The starting design was a 124-residue nanobody (VHH) modelled against 5-hydroxyisourate hydrolase from Agaricomycetes. All structures and binding effects were predicted by computation, and none was measured experimentally.

Target sequence: MSRSPITCHILDSSLGKPAAGVQVRLQECKPSTTNVDVWESLAEGETDSDGRCTNLLPVSTSLRAGGLYKMVFKVKPYFEQSDRKCFYPWVEIPFEVVNAEEHYHIPLLISPYSYTTYRGS

Starting nanobody: EVQLVESGGGVVQPGGSLRLSCAASGFTLGDYPTYWYRQAAGIERELIAAIIGPDVFLYVDSVKGRFTISRDNSENTMYLQMNSLRAEDTGLYYCARSPDPDDRSVGPEKLGSWGQGTLVTVSS

Modelled complex:
């Protein structure tokens, strides 16, 4: 099955609804021999009406085995659109790509003062 | 063949407790995201709690700290322990299953299988 190699899904756990319209960014940590991590933006997107972002990278994209990536979720503007305050200016979820042939799904449950992620599929 | 049967509803005073059960047949409950919804008169069904992954639970703010969702895989049954009940908790409580083991959508139109519901009345 051909899918974008990295996808995400955001649920608003406070309301029990998809979190639509959340801006997301995918970044890759560049290999380095220094103490300074360098993150390169690979893609940007916005969650759809079901809270999903499924087309961040072209389907043909090869991930780097052993590579470090992170998703950046701009959650605060989402909460502010409904007059809710949010403790987090954004949420970052780093993850390791061990097998570049696998699909990586990054789920996120958000509320104004907590979030949860787990290894999705 | 897939069936979900809710039970345990009843009449209770504010501040009281009830435990709802959702007995599943035709599938293994632990393989799917499963949900508790409630429906008050004249209102669409609303999500209140869910088991959406291994050890991953969702509670909406209106029930967090008062309700606890759990699962007994040996009895293929999901439970909702409801404490500190309020009049606003009155409604028909449904359990539901996602259409697919990997689908974690939340929205009544997105879910594939539903029970018949069990009525909870919190009366003063």
């Amino acid at each position: 099955m051909s899918r974008s190699p990295i996808t995400c899904h955001i649920l608003d756990s406070s309301l029990g609804k998809p979190a639509a319209g959340v801006q997301v960014r995918l970044q890759e940590c560049k290999p380095s021999t220094t103490n300074v991590d360098v993150w390169e933006s690979l893609a940007e997107g916005e969650t759809d009406s079901d809270g999903r972002c499924t087309n961040l990278l072209p389907v043909s994209t090869s991930l780097r085995a052993g590579g470090l990536y992170k998703m950046v979720f701009k959650v605060k503007p989402y909460f502010e659109q409904s007059d809710r305050k949010c403790f987090y200016p954004w949420v970052e979820i780093p993850f390791e790509v061990v097998n570049a042939e696998e699909h990586y799904h990054i789920p996120l449950l958000i509320s104004p003062y907590s979030y949860t992620t787990y290894r999705g599929s | 063949e897939v069936q979900l049967v809710e039970s345990g509803g009843g009449v209770v005073q504010p501040g009281g407790s009830l435990r709802l059960s959702c007995a599943a047949s035709g599938f293994t409950l632990g393989d799917y995201p499963t949900y508790w919804y409630r429906q008050a008169a004249g209102i669409e069904r609303e999500l209140i709690a869910a088991i959406i992954g291994p050890d991953v639970f969702l509670y909406v703010d209106s029930v967090k700290g008062r309700f606890t969702i759990s699962r007994d895989n040996s009895e293929n049954t999901m439970y909702l322990q409801m404490n500190s009940l309020r009049a606003e908790d009155t409604g028909l409580y449904y359990c539901a299953r996602s259409p697919d083991p990997d689908d974690r959508s939340v929205g009544p139109e997105k879910l594939g299988s539903w029970g018949q519901g069990t009525l909870v009345t919190v009366s003063s």

Residues are numbered sequentially along each chain, without an antibody scheme. In the nanobody's CDR3, Val106 rested against target Leu11, Lys17 and Pro18, while Asp103 and Lys110 formed salt bridges with target Arg52 and Asp50, respectively. Asp102 hydrogen-bonded to target Ser121, and Arg104 to target Tyr118. In CDR2, Ile52, Val56 and Leu58 lay against target Leu109, Tyr118 and Ser13, respectively. Framework residues Leu47, Val60 and Asp61 met the target stretch from Ser14 to Gly16.

Each mutant was made from the baseline, the best nanobody so far, and compared with it.

## Mutant 1: Val56 to Ile

Val56 in CDR2 lay against target Tyr118. The mutant was predicted to bind worse and was discarded. It could not be placed reliably on the target, so contacts offered no explanation, although the extra methylene may have crowded the site.

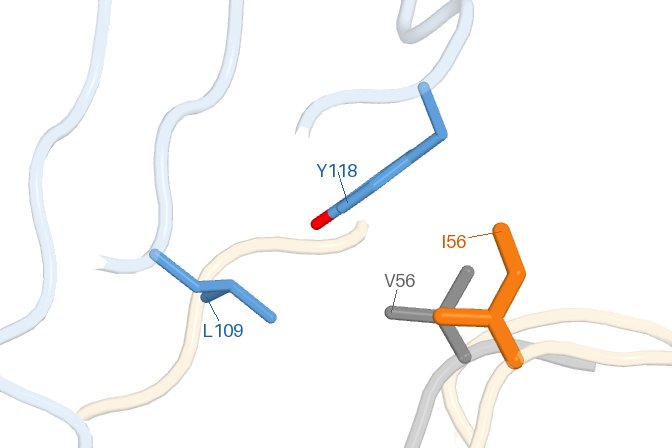
Val56 to Ile near target Leu109 and Tyr118, with the old side chain in gray, the new one in orange and target residues in blue. Here and below, any dashes link polar atoms that lie close in one sampled model; the discussion ignores those that don't recur across predictions.

## Mutant 2: Gly107 to Thr

Gly107 in CDR3 had no consistent contact with the target. The mutant was far superior by the score and became the baseline. Thr107 only grazed target Pro18 and Asp50, but nanobody Lys110 now pressed against Asp50, its salt-bridge partner. These changes seemed small for such a gain, so replacing a flexible glycine may also have steadied the loop.

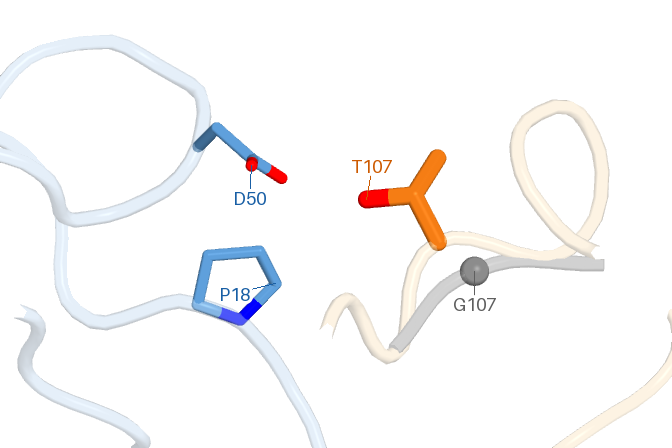
Gly107 to Thr beside target Pro18 and Asp50.

## Mutant 3: Asp102 to Leu and Thr107 to Arg

In CDR3, Asp102 hydrogen-bonded to target Ser121, and Thr107 brushed target Pro18 and Asp50. By the model, this mutant was less likely to bind, and the baseline stood. Leu102 lost the hydrogen bond and scarcely reached Ser121, while Arg107 lay against Pro18 and Asp50 without forming a salt bridge. Either the lost bond or the added bulk could have been responsible.

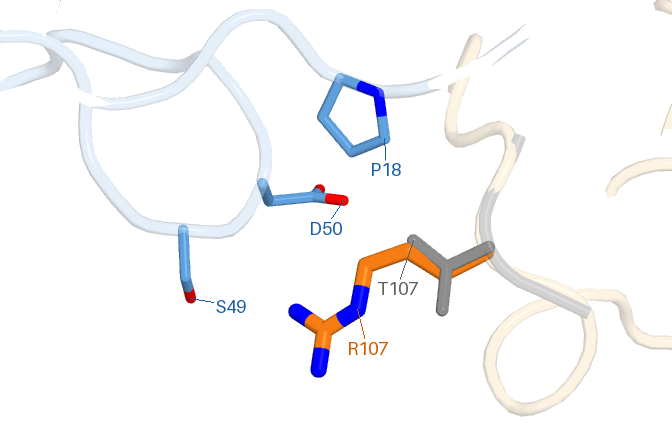
Thr107 to Arg with target Pro18, Ser49 and Asp50.

## Mutant 4: Asp103 to Glu and Ser105 to Thr

Asp103 paired with target Arg52, and Ser105, also in CDR3, hydrogen-bonded to target Asp50. Predicted binding was essentially unchanged, and neither mutation was kept. Glu103 preserved the salt bridge, suggesting that either acid could serve. Thr105 lost the bond to Asp50 and only skimmed Arg52.

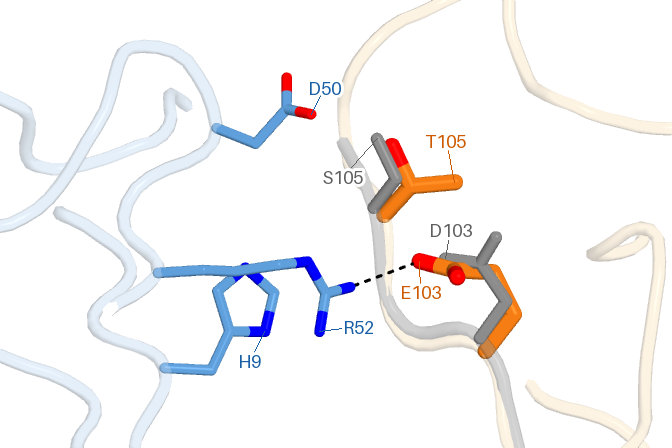
Asp103 to Glu and Ser105 to Thr near target His9, Asp50 and Arg52.

## Mutant 5: Arg104 to Pro and Leu111 to Met

Within CDR3, Arg104 leaned on target Tyr118, and Leu111 had no lasting target contact. The mutant was about level by the score and was not adopted. The Pro104 backbone hydrogen-bonded to target His9 and Arg52, and nanobody Asp103 gained bonds to target His9 and His105. Met111 stayed unengaged, and nanobody Ile52 lost contact with target Leu109. Gains and losses may have cancelled.

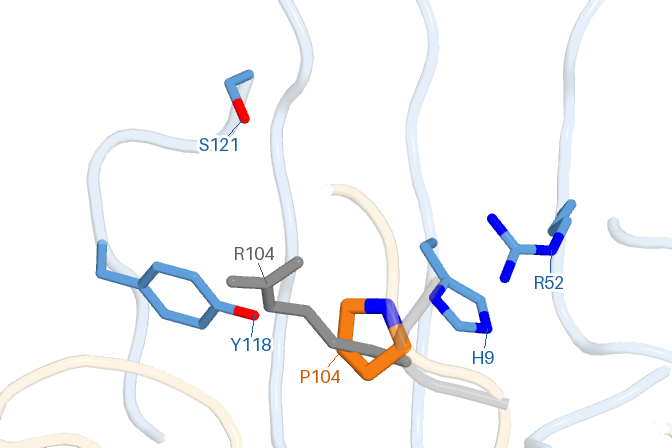
Arg104 to Pro among target His9, Arg52, Tyr118 and Ser121.

## Mutant 6: Leu58 to Lys

Leu58 in CDR2 sat against target Ser13. With lysine there, the nanobody was predicted to bind far worse, so leucine stayed. No reliable binding arrangement emerged. One possible cause was the cost of partly burying a positive charge without an acidic partner.

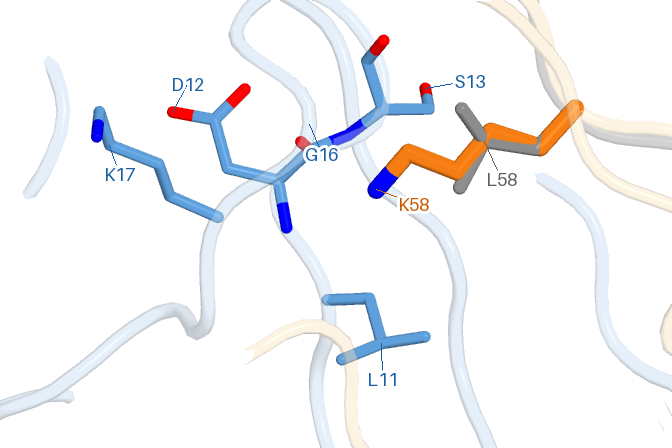
Leu58 to Lys, overlaid on the earlier design's pose, near target Leu11, Asp12, Ser13, Gly16 and Lys17.

## Mutant 7: Val106 to Thr and Thr107 to Asp

Val106 nestled against target Leu11, Lys17 and Pro18, while its CDR3 neighbour Thr107 lightly touched target Pro18 and Asp50. The mutant was far less likely to bind, by the model, and was dropped. Its position on the target was uncertain. A hydroxyl on a largely nonpolar patch or a carboxylate near Asp50 could have been unfavorable, but the two effects were not separated.

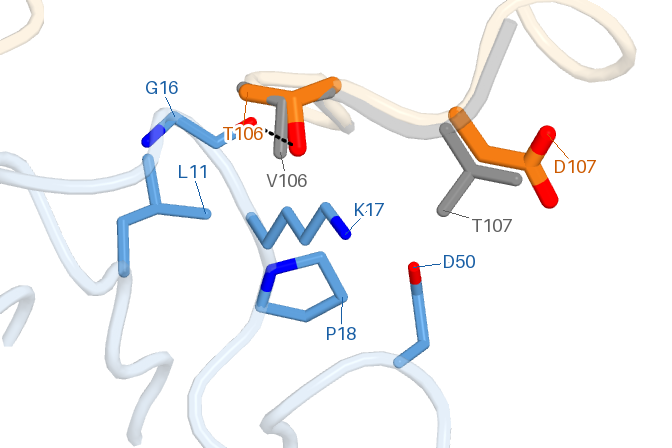
Val106 to Thr and Thr107 to Asp with target Leu11, Lys17, Pro18 and Asp50.

## Mutant 8: Thr28 to Leu and Phe57 to Tyr

Thr28 in CDR1 made no regular target contact, and Phe57 in CDR2 just reached target Leu109. The score hardly distinguished the mutant from the baseline, which was retained. Leu28 and Tyr57 were as peripheral as the residues they replaced, which probably explained the result.

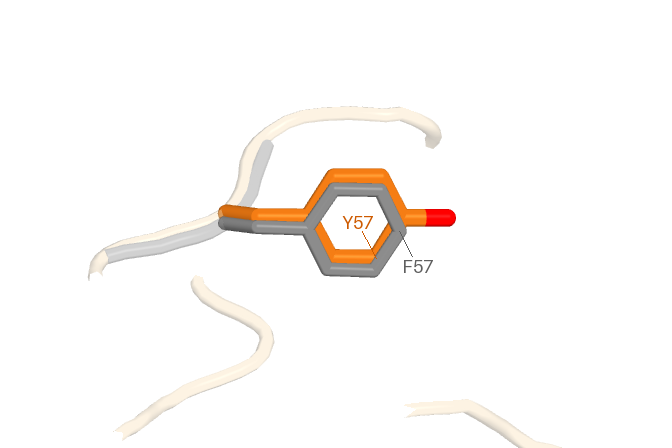
Phe57 to Tyr, with no target residue close enough to be drawn.

## Mutant 9: Thr34 to Met and Ile52 to Leu

Thr34 in CDR1 had no persistent target contact, whereas Ile52 in CDR2 rested on target Leu109. This mutant was predicted to bind better, and both mutations entered the baseline. Leu52 still met Leu109, and Met34 gained no target partner, so the contacts did not explain the gain. A better hydrophobic fit or firmer internal support for the loops was possible.

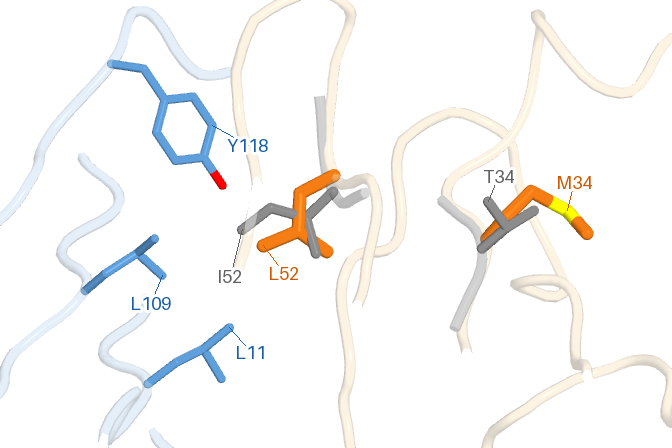
Ile52 to Leu and Thr34 to Met with target Leu11, Leu109 and Tyr118.

## Mutant 10: Tyr59 to Asn and Val106 to Trp

Tyr59 in CDR2 grazed target Ser13, and Val106 in CDR3 covered target Leu11, Lys17 and Pro18. The mutant proved far inferior by the score and was set aside. Asn59 still grazed Ser13, but Trp106 spread across target His9, Ile10, Leu11, Pro18 and Leu109. Nanobody Leu58 also reached Leu11, and the backbone of nanobody Arg104 bonded to His9.

However, nanobody Asp102 lost its bond to target Ser121, and Lys110 lost both its packing and its salt bridge with target Asp50. The large indole may have shifted CDR3, trading polar anchors for less useful contact.

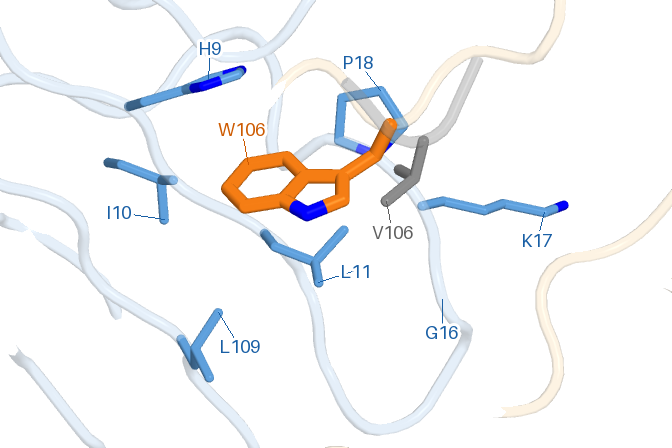
Val106 to Trp among target His9, Ile10, Leu11, Pro18 and Leu109.

## Mutant 11: Leu58 to Asp and Thr107 to Ile

Leu58 lay against target Ser13, and in this baseline Thr107 hydrogen-bonded to target Asp50. The model rated the mutant less likely to bind, and it was not carried forward. Asp58 hydrogen-bonded to Ser13 and contacted target Leu109, while Ile107 rested on target Pro18 and Asp50. Placing a charge beside a leucine, losing the threonine hydroxyl, or both may have outweighed the new contacts.

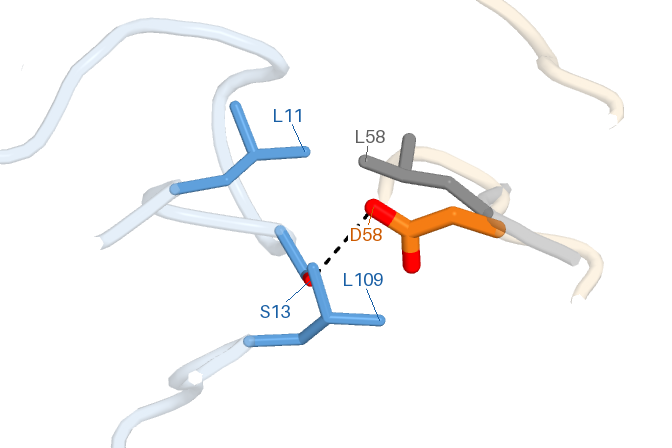
Leu58 to Asp near target Leu11, Ser13 and Leu109.

## Mutant 12: Leu58 to Val and Arg104 to Glu

Leu58 contacted target Ser13, and Arg104 contacted target Tyr118. The mutant was predicted to bind about as well, leaving the baseline in place. Val58 kept the Ser13 contact. Glu104 hydrogen-bonded to target His9 and His105 and lay against His9 and Pro107, suggesting that a positive charge was not essential at this position.

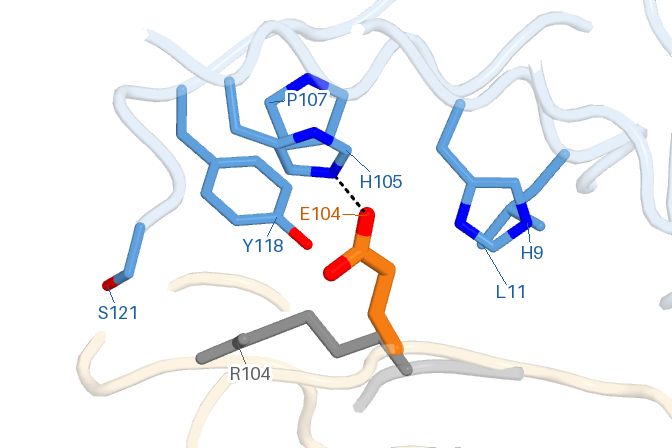
Arg104 to Glu with target His9, His105, Pro107 and Tyr118.

## Mutant 13: Val56 to Phe and Leu58 to Ile

These CDR2 residues met target Tyr118 and Ser13, respectively. Predicted binding was far worse, and the mutant was rejected. No dependable complex was obtained. As in mutant 1, a larger residue at position 56 may have fitted poorly, although Ile58 could also have contributed.

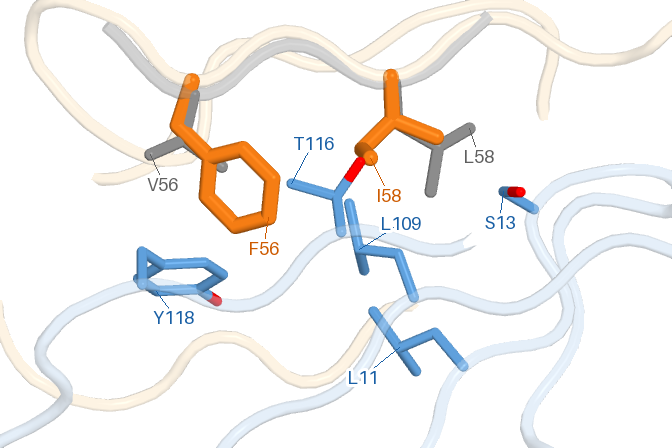
Val56 to Phe and Leu58 to Ile, overlaid on the earlier design's pose, near target Leu11, Ser13, Leu109 and Tyr118.

## Mutant 14: Tyr59 to Leu

Tyr59 in CDR2 made only glancing contact with target Ser13. By the model, the mutant was about equally likely to bind, and tyrosine was retained. Leu59 touched Ser13 just as lightly, so the aromatic ring and its hydroxyl appeared to add little.

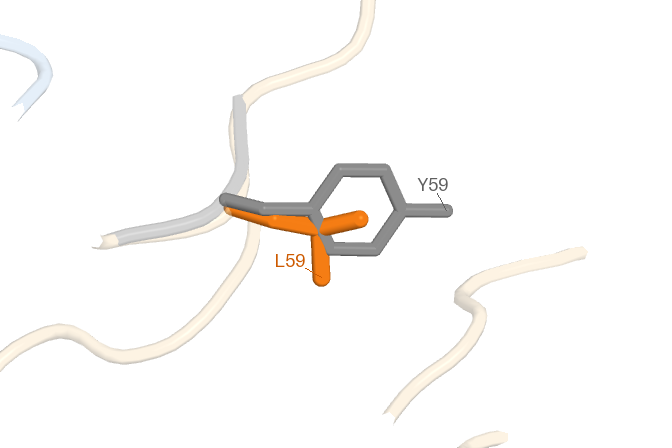
Tyr59 to Leu, with no target residue near enough to be shown.

## Mutant 15: Gly53 to Ala and Arg104 to Ile

Gly53 in CDR2 lacked a stable target contact, and Arg104 in CDR3 lay along target Tyr118. The mutant was superior by the score and became the baseline. Ala53 now rested against Tyr118, while Ile104 settled on target His9 and Leu11. Together they may have extended the nonpolar interface while keeping Tyr118 covered, but neither was tested alone.

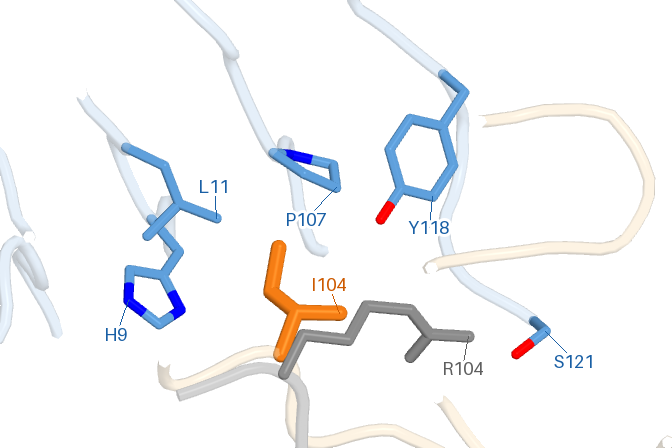
Arg104 to Ile among target His9, Leu11, Pro107 and Tyr118.

## The resulting design

The best design carried Thr34 to Met, Ile52 to Leu, Gly53 to Ala, Arg104 to Ile and Gly107 to Thr. It was predicted to bind far better than the starting nanobody, and its interface was modelled with confidence.

Final nanobody: EVQLVESGGGVVQPGGSLRLSCAASGFTLGDYPMYWYRQAAGIERELIAAILAPDVFLYVDSVKGRFTISRDNSENTMYLQMNSLRAEDTGLYYCARSPDPDDISVTPEKLGSWGQGTLVTVSS

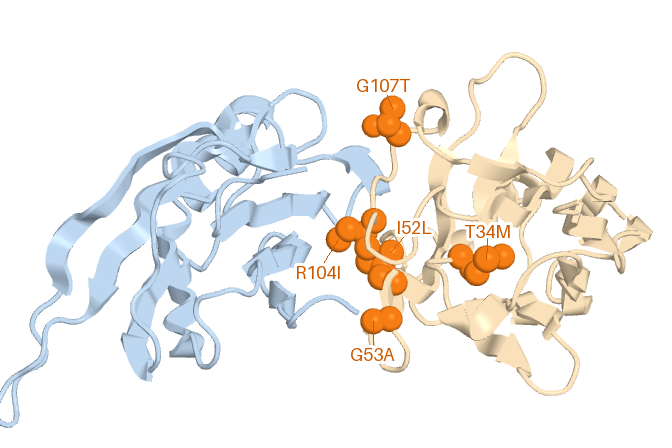
The whole final complex, with the target in pale blue, the nanobody in pale orange and side chains that differ from the start as orange spheres.

## What the predictions favored

The predictions favored compact nonpolar side chains across the interface. Nanobody Leu52 met target Leu109, Ala53 and Val56 met target Tyr118, and Leu58 met target Ser13. Ile104 and Val106 covered target His9, Leu11, Lys17 and Pro18, although position 104 also accepted proline or glutamate in double mutants.

Polar anchors accompanied this packing. An acid at nanobody position 103 paired with target Arg52, and Lys110 and the small hydroxyl-bearing residues Ser105 and Thr107 engaged target Asp50. Threonine in place of glycine at 107 was the only gain traceable to a single mutation. Framework Leu47, Val60 and Asp61 held target Gly16, Leu15 and Ser14, respectively, as they had at the start.

The predictions disfavored enlarging nanobody Val56 or placing a charge at 58. Double mutants with a polar or bulky residue at 106, or with Arg, Asp or Ile at 107, also fared worse. Overall, the model appeared to prefer modest nonpolar additions that preserved the bonds to target Asp50 and Arg52.